# Shaping a nanobody against a HEAT repeat protein

The target is a HEAT repeat domain-containing protein from Burkholderiales: MTRMDEPKDVAELCAELDDSPTDETRLPLLIELLNLDGHERHEDIVFDLGLLGNPAAIPAIARAVTACFPYMDRWGNRHEFQRKCAYALARIGTPESRAVLEYLARHEDIYLRKCGEEGLSHWPLPFIKR

The starting binder is a nanobody: EVQLVESGGGLVQPGGSLRLSCVGSGRINDSILVGWYRQAPGQEPEFLARIKGKTRIYYADSVKGRFTISRDLAKSTVYLQMDYLKPEDTAVYYCNAIDYDTEEEAWGQGTQVTVSS

The site spans helices bearing the target's Asp44, Phe47, Asp48, Leu51, Lys84, Tyr87 and Arg91, with Arg26 to one side and a loop around Phe127 to the other. Nothing here was measured: every structure and outcome is a computed prediction.

Residues are numbered sequentially along each chain, not by an antibody scheme. All substitutions are in the binder, and each mutant is compared with its parent, the best design up to that point.

## CDR2 and CDR3 against the target's helices

The binder's Tyr58, in CDR2, rests on the target's Arg26. Its Glu103, in CDR3, touches the target's Phe47 and Tyr87 and forms a salt bridge with Arg91. Would a mutant with Y58E and E103L outdo the parent?

Most likely, yes: predicted binding improves, and both substitutions are kept. Glu58 pairs with Arg26, while Leu103 trades the salt bridge for nonpolar contact with the target's Phe47, Arg83, Lys84 and Tyr87. Leucine plausibly suits those rings and long side-chain stems, though either substitution could account for the gain.

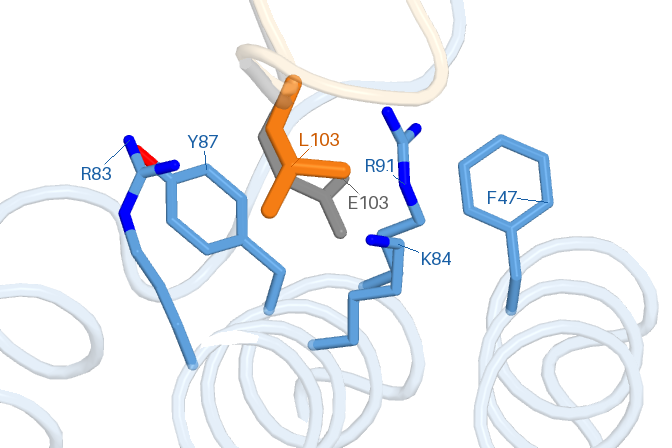
E103L beside the target's Phe47, Arg83, Lys84, Tyr87 and Arg91, with the old side chain gray, the new one orange and target residues blue. Dashes in these pictures mark polar contacts in a single prediction; the description keeps to bonds found in a majority of the models.

Tyr100, in CDR3, lies against the target's Phe47 and Lys84 and hydrogen-bonds to both the side chain and backbone of Asp44. Is Y100L worth making?

Probably not; binding is predicted to fall sharply, and no reliable pose emerges. Leucine has neither the ring nor the hydroxyl, which suggests that this spot needs more than hydrophobicity.

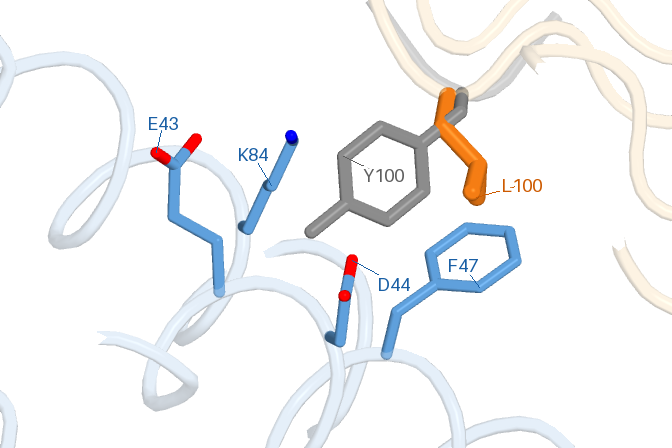
Y100L with the target's Glu43, Asp44, Phe47 and Lys84.

Arg56, in CDR2, sits near another positive charge, the target's Arg26. How does R56Y compare with the parent?

It is predicted to bind far more weakly and finds no convincing placement. Removing a like charge might seem helpful, and the contacts do not explain the loss.

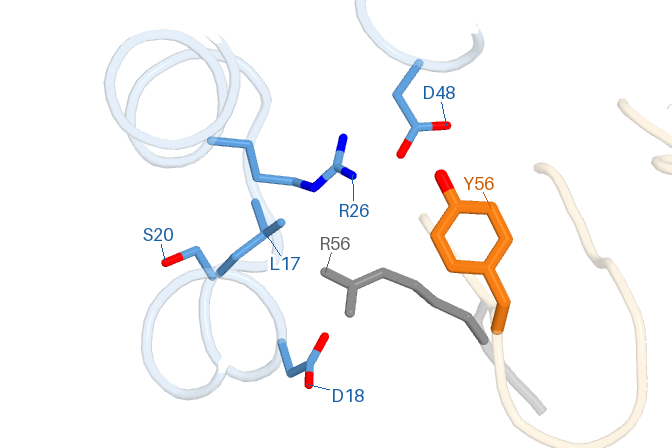
R56Y laid onto the parent's pose, near the target's Ser20, Arg26 and Asp48.

Would R56S, which puts a small polar residue in place of that same arginine, beat the parent?

Probably not; the two come out even in the prediction, so Arg56 stays. Ser56 makes no lasting contact with the target. Arginine thus appears dispensable here, and its absence alone is unlikely to explain the tyrosine result.

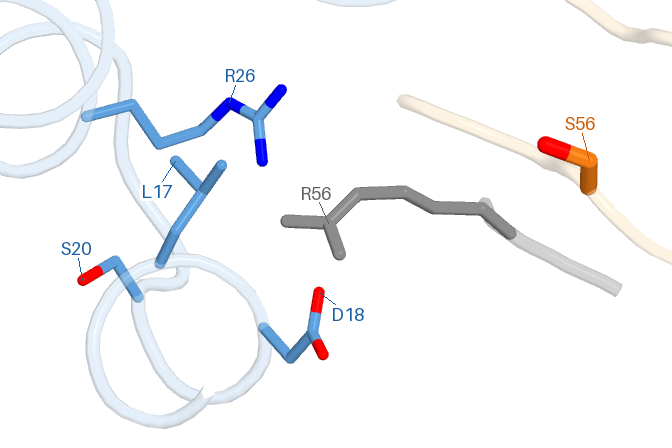
R56S near the target's Leu17, Asp18, Ser20 and Arg26.

In CDR3, Ile98 leans on the target's Phe47, and the backbone of Thr102 hydrogen-bonds to the target's Arg83. Are I98E and T102S worthwhile together?

Probably not; a steep drop in binding is predicted, with no dependable pose. Pressing a carboxylate against a phenyl ring could be costly, whereas serine retains the backbone that made the bond. Still, this pair cannot separate the two effects.

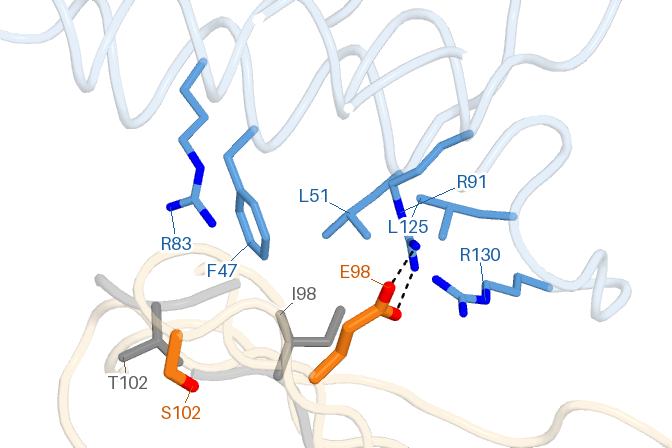
I98E and T102S with the target's Phe47, Leu51, Arg83 and Arg91.

How does the binder fare with R56L, next to the target's Arg26, plus Y100K, which replaces the ring contacting the target's Asp44, Phe47 and Lys84?

Its modelled binding is weaker than the parent's. Leu56 holds no steady contact. Lys100 forms a salt bridge with Asp44 and still touches Phe47, but loses the tyrosine's hydrogen bonds and its contact with Lys84. A charge pair may be a poor substitute for these, although Leu56 could share the blame.

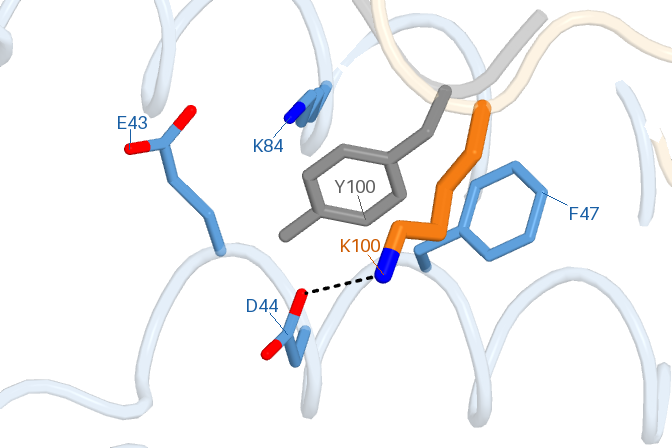
Y100K with the target's Glu43, Asp44, Phe47 and Lys84.

Lys52, in CDR2, forms a salt bridge with the target's Asp48 and lies near its Arg26. Asp101, in CDR3, only grazes the target's Arg83. Would K52R with D101L bind better?

Probably not; it is predicted to fall far short, and its placement is uncertain. Arginine preserves the charge, but its broader tip may fit badly, or losing Asp101 may unsettle CDR3.

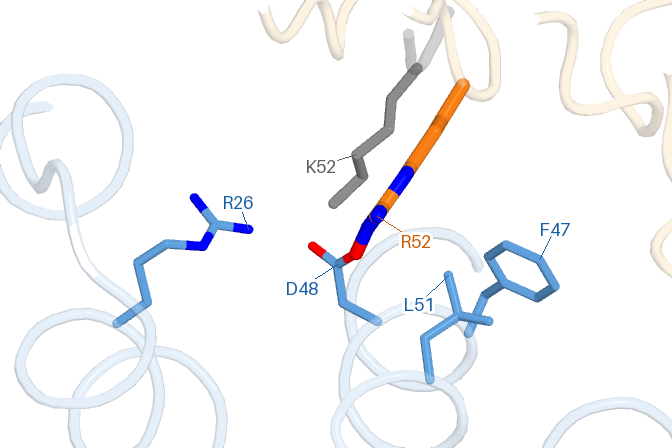
K52R with the target's Arg26, Phe47, Asp48 and Leu51.

Leu33, in CDR1, and Ile98, in CDR3, both press on the target's Phe47. Is it worth combining L33I and I98W?

Probably not; predicted binding drops heavily, leaving no trustworthy pose. Both new residues are hydrophobic, so shape is the likelier problem: tryptophan is much larger, and isoleucine branches closer to the backbone than leucine.

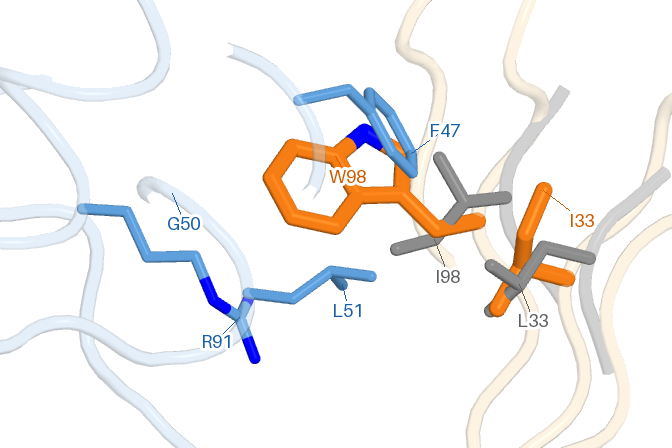
I98W and L33I with the target's Phe47, Gly50, Leu51 and Arg91.

Leu103 touches the target's Phe47, Arg83, Lys84 and Tyr87. What does L103I, a swap for its isomer, do to binding?

It weakens it in the prediction. Ile103 keeps three of those partners but no longer reaches Phe47, and a new salt bridge from the binder's Arg56 to the target's Asp48 does not make up the difference. Leucine's branching seems to fit this hollow better.

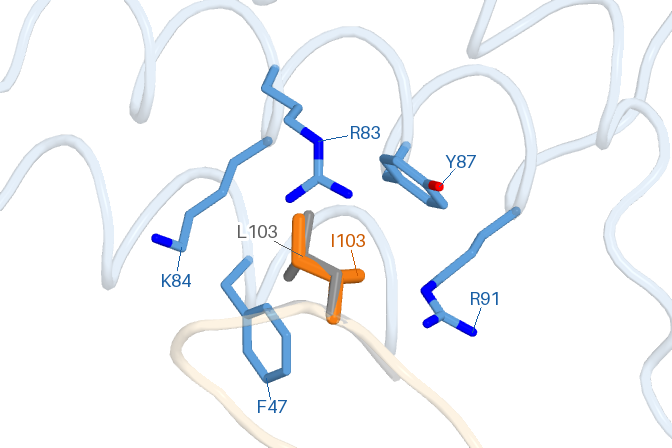
L103I among the target's Phe47, Arg83, Lys84, Tyr87 and Arg91.

## The CDR2 turn and the CDR3 tip

Gly53, in CDR2, has no side chain and no steady contact with the target. Would G53R bind more tightly than the parent?

Most likely, yes; the prediction improves, and this mutant becomes the parent. Arg53 reaches the target's Asp44 and forms a salt bridge. The likely advantage is that it adds a charge pair without giving up an existing side-chain contact.

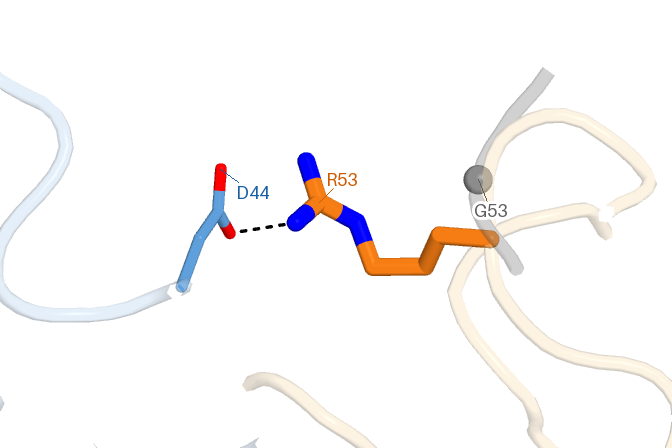
G53R with the target's Asp44.

Thr102 meets the target's Arg83 through a backbone hydrogen bond. Is T102Q worth having?

Not for binding; no real change is expected, and threonine stays. Gln102 makes the same bond, as one might expect of a contact that does not use the binder's side chain.

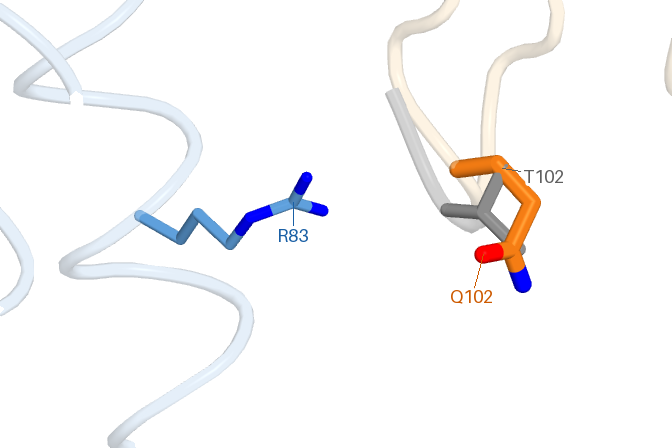
T102Q with the target's Arg83.

How does the binder compare when R56Y, near the target's Arg26, is joined by L103Y, against the target's Phe47, Arg83, Lys84 and Tyr87?

It is predicted to bind more weakly. Tyr56 only brushes the target, while Tyr103 hydrogen-bonds to the backbone of Phe47 and spreads toward Leu51 and Arg91. The whole binder shifts, and its framework residues Pro45 and Tyr94 lose the target's Ile128. The larger ring may force that move, but R56Y already fared badly alone, so the loss cannot be pinned on Tyr103.

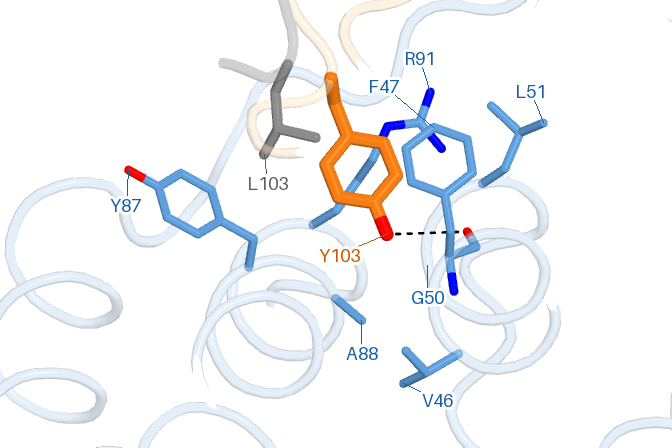
L103Y with the target's Phe47, Gly50, Leu51, Tyr87 and Arg91, the old binder laid onto the new pose.

## CDR1 and its neighboring loops

Neither Ser31 in CDR1 nor Asp99 in CDR3 has a stable contact with the target. Would S31K with D99F beat the parent?

Most likely, yes: predicted binding is stronger, and both are carried forward. Neither new side chain settles on the target, but the binder's Tyr37 now touches the target's Pro126, and its Arg56 rests on the target's Arg26. An indirect effect on loop shape is possible, though the contacts do not reveal which substitution matters.

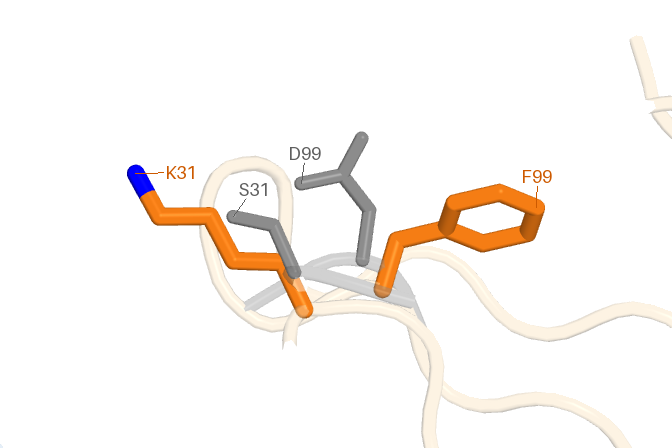
S31K and D99F, with no target residue close enough to be drawn.

Asp30, in CDR1, also makes no regular contact, while Thr102 has its backbone bond to the target's Arg83. Is D30S with T102S a useful change?

Probably not; binding is predicted to fall. Ser30 stays clear of the target and Ser102 keeps the bond, but the salt bridge from the binder's Lys52 to the target's Asp48 disappears. Perhaps Asp30 helps arrange the neighboring loops.

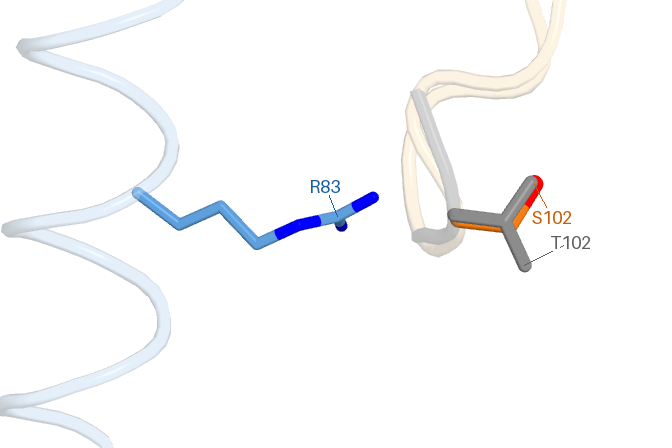
T102S with the target's Arg83.

In the parent, Lys52 pairs with the target's Asp48 and lies along its Leu51. How does K52F compare?

Its predicted binding is much weaker. Phe52 touches the target's Phe47 but gives up both of lysine's contacts, and the binder's Arg56 no longer rests on Arg26. Leaving Asp48 without this partner probably costs more than the aromatic contact returns.

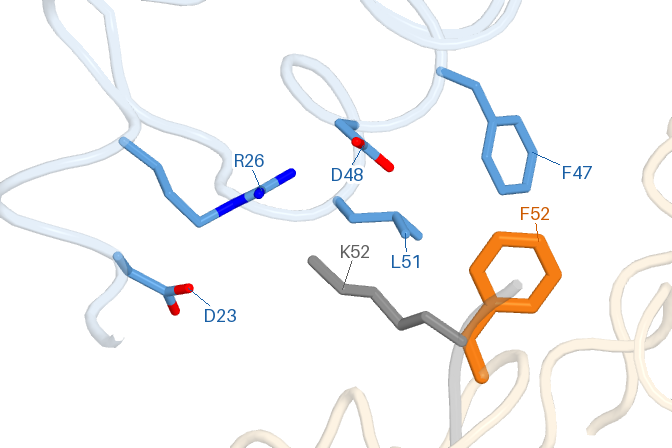
K52F with the target's Asp23, Arg26, Phe47, Asp48 and Leu51.

Val34, in CDR1, has no persistent target contact. Would V34M, paired with T102S at the backbone link to the target's Arg83, improve on the parent?

Probably not; they are predicted to be even, and neither substitution is kept. Met34 makes no steady contact, and Ser102 preserves the bond. Serine's apparent harmlessness here points toward I98E and D30S as the costly members of the earlier pairs, though neither was tried alone.

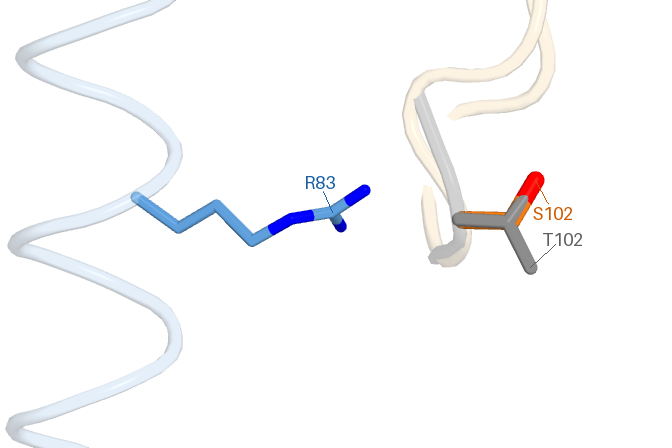
T102S, from the mutant also carrying V34M, with the target's Arg83.

Leu33 lies against the target's Phe47. Is shortening it with L33V worthwhile?

Probably not; a loss of binding is predicted. Val33 still touches Phe47 and adds the target's Leu51, so the contacts alone do not explain the result. A side chain that branches next to the backbone may simply fit less snugly.

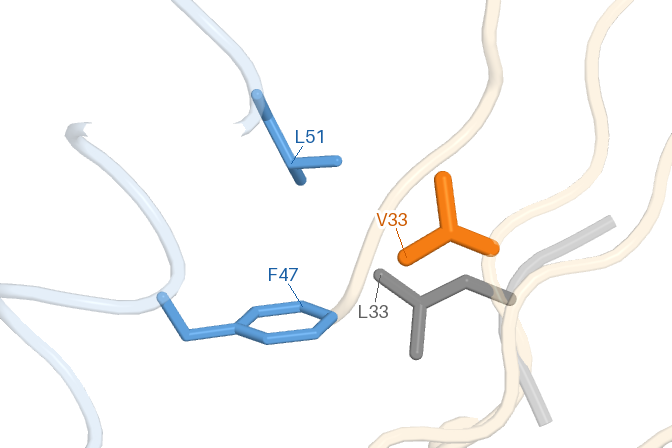
L33V with the target's Phe47 and Leu51.

## The whole interface

The best design carries S31K, G53R, Y58E, D99F and E103L: EVQLVESGGGLVQPGGSLRLSCVGSGRINDKILVGWYRQAPGQEPEFLARIKRKTRIEYADSVKGRFTISRDLAKSTVYLQMDYLKPEDTAVYYCNAIFYDTLEEAWGQGTQVTVSS

It is predicted to bind far better than the starting nanobody, with moderate confidence in the modelled interface.

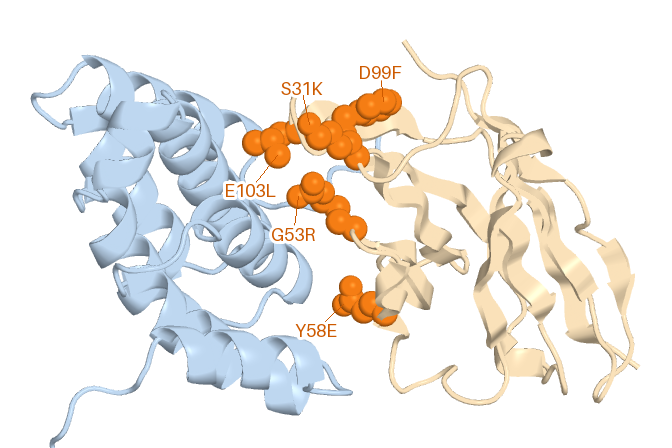
The final complex, with the target pale blue, the binder pale orange and side chains that differ from the start as orange spheres.

The predictions favor a closely fitted nonpolar cluster around the target's Phe47, made of the binder's Leu33, Ile98 and Leu103. Beside it they favor Tyr100, whose ring packs while its hydroxyl can bond to the target's Asp44.

They also favor positive side chains facing the target's acids, Lys52 for Asp48 and Arg53 for Asp44, with the binder's Glu105 answering the target's Arg91. The framework's Tyr37, Pro45 and Trp107 hold the target's loop from Pro126 to Ile128, though none was varied. Glu58 is less certain, since it ends up near the target's Asp23 without its earlier salt bridge. Position 102 binds through its backbone and appears to accept several polar residues.

The predictions discourage swapping Leu33 or Leu103 for isoleucine or valine, replacing Tyr100 or Lys52, and putting tyrosine at 56. On the weaker evidence of paired substitutions, they also argue against charge or extra bulk at 98 and against removing Asp30.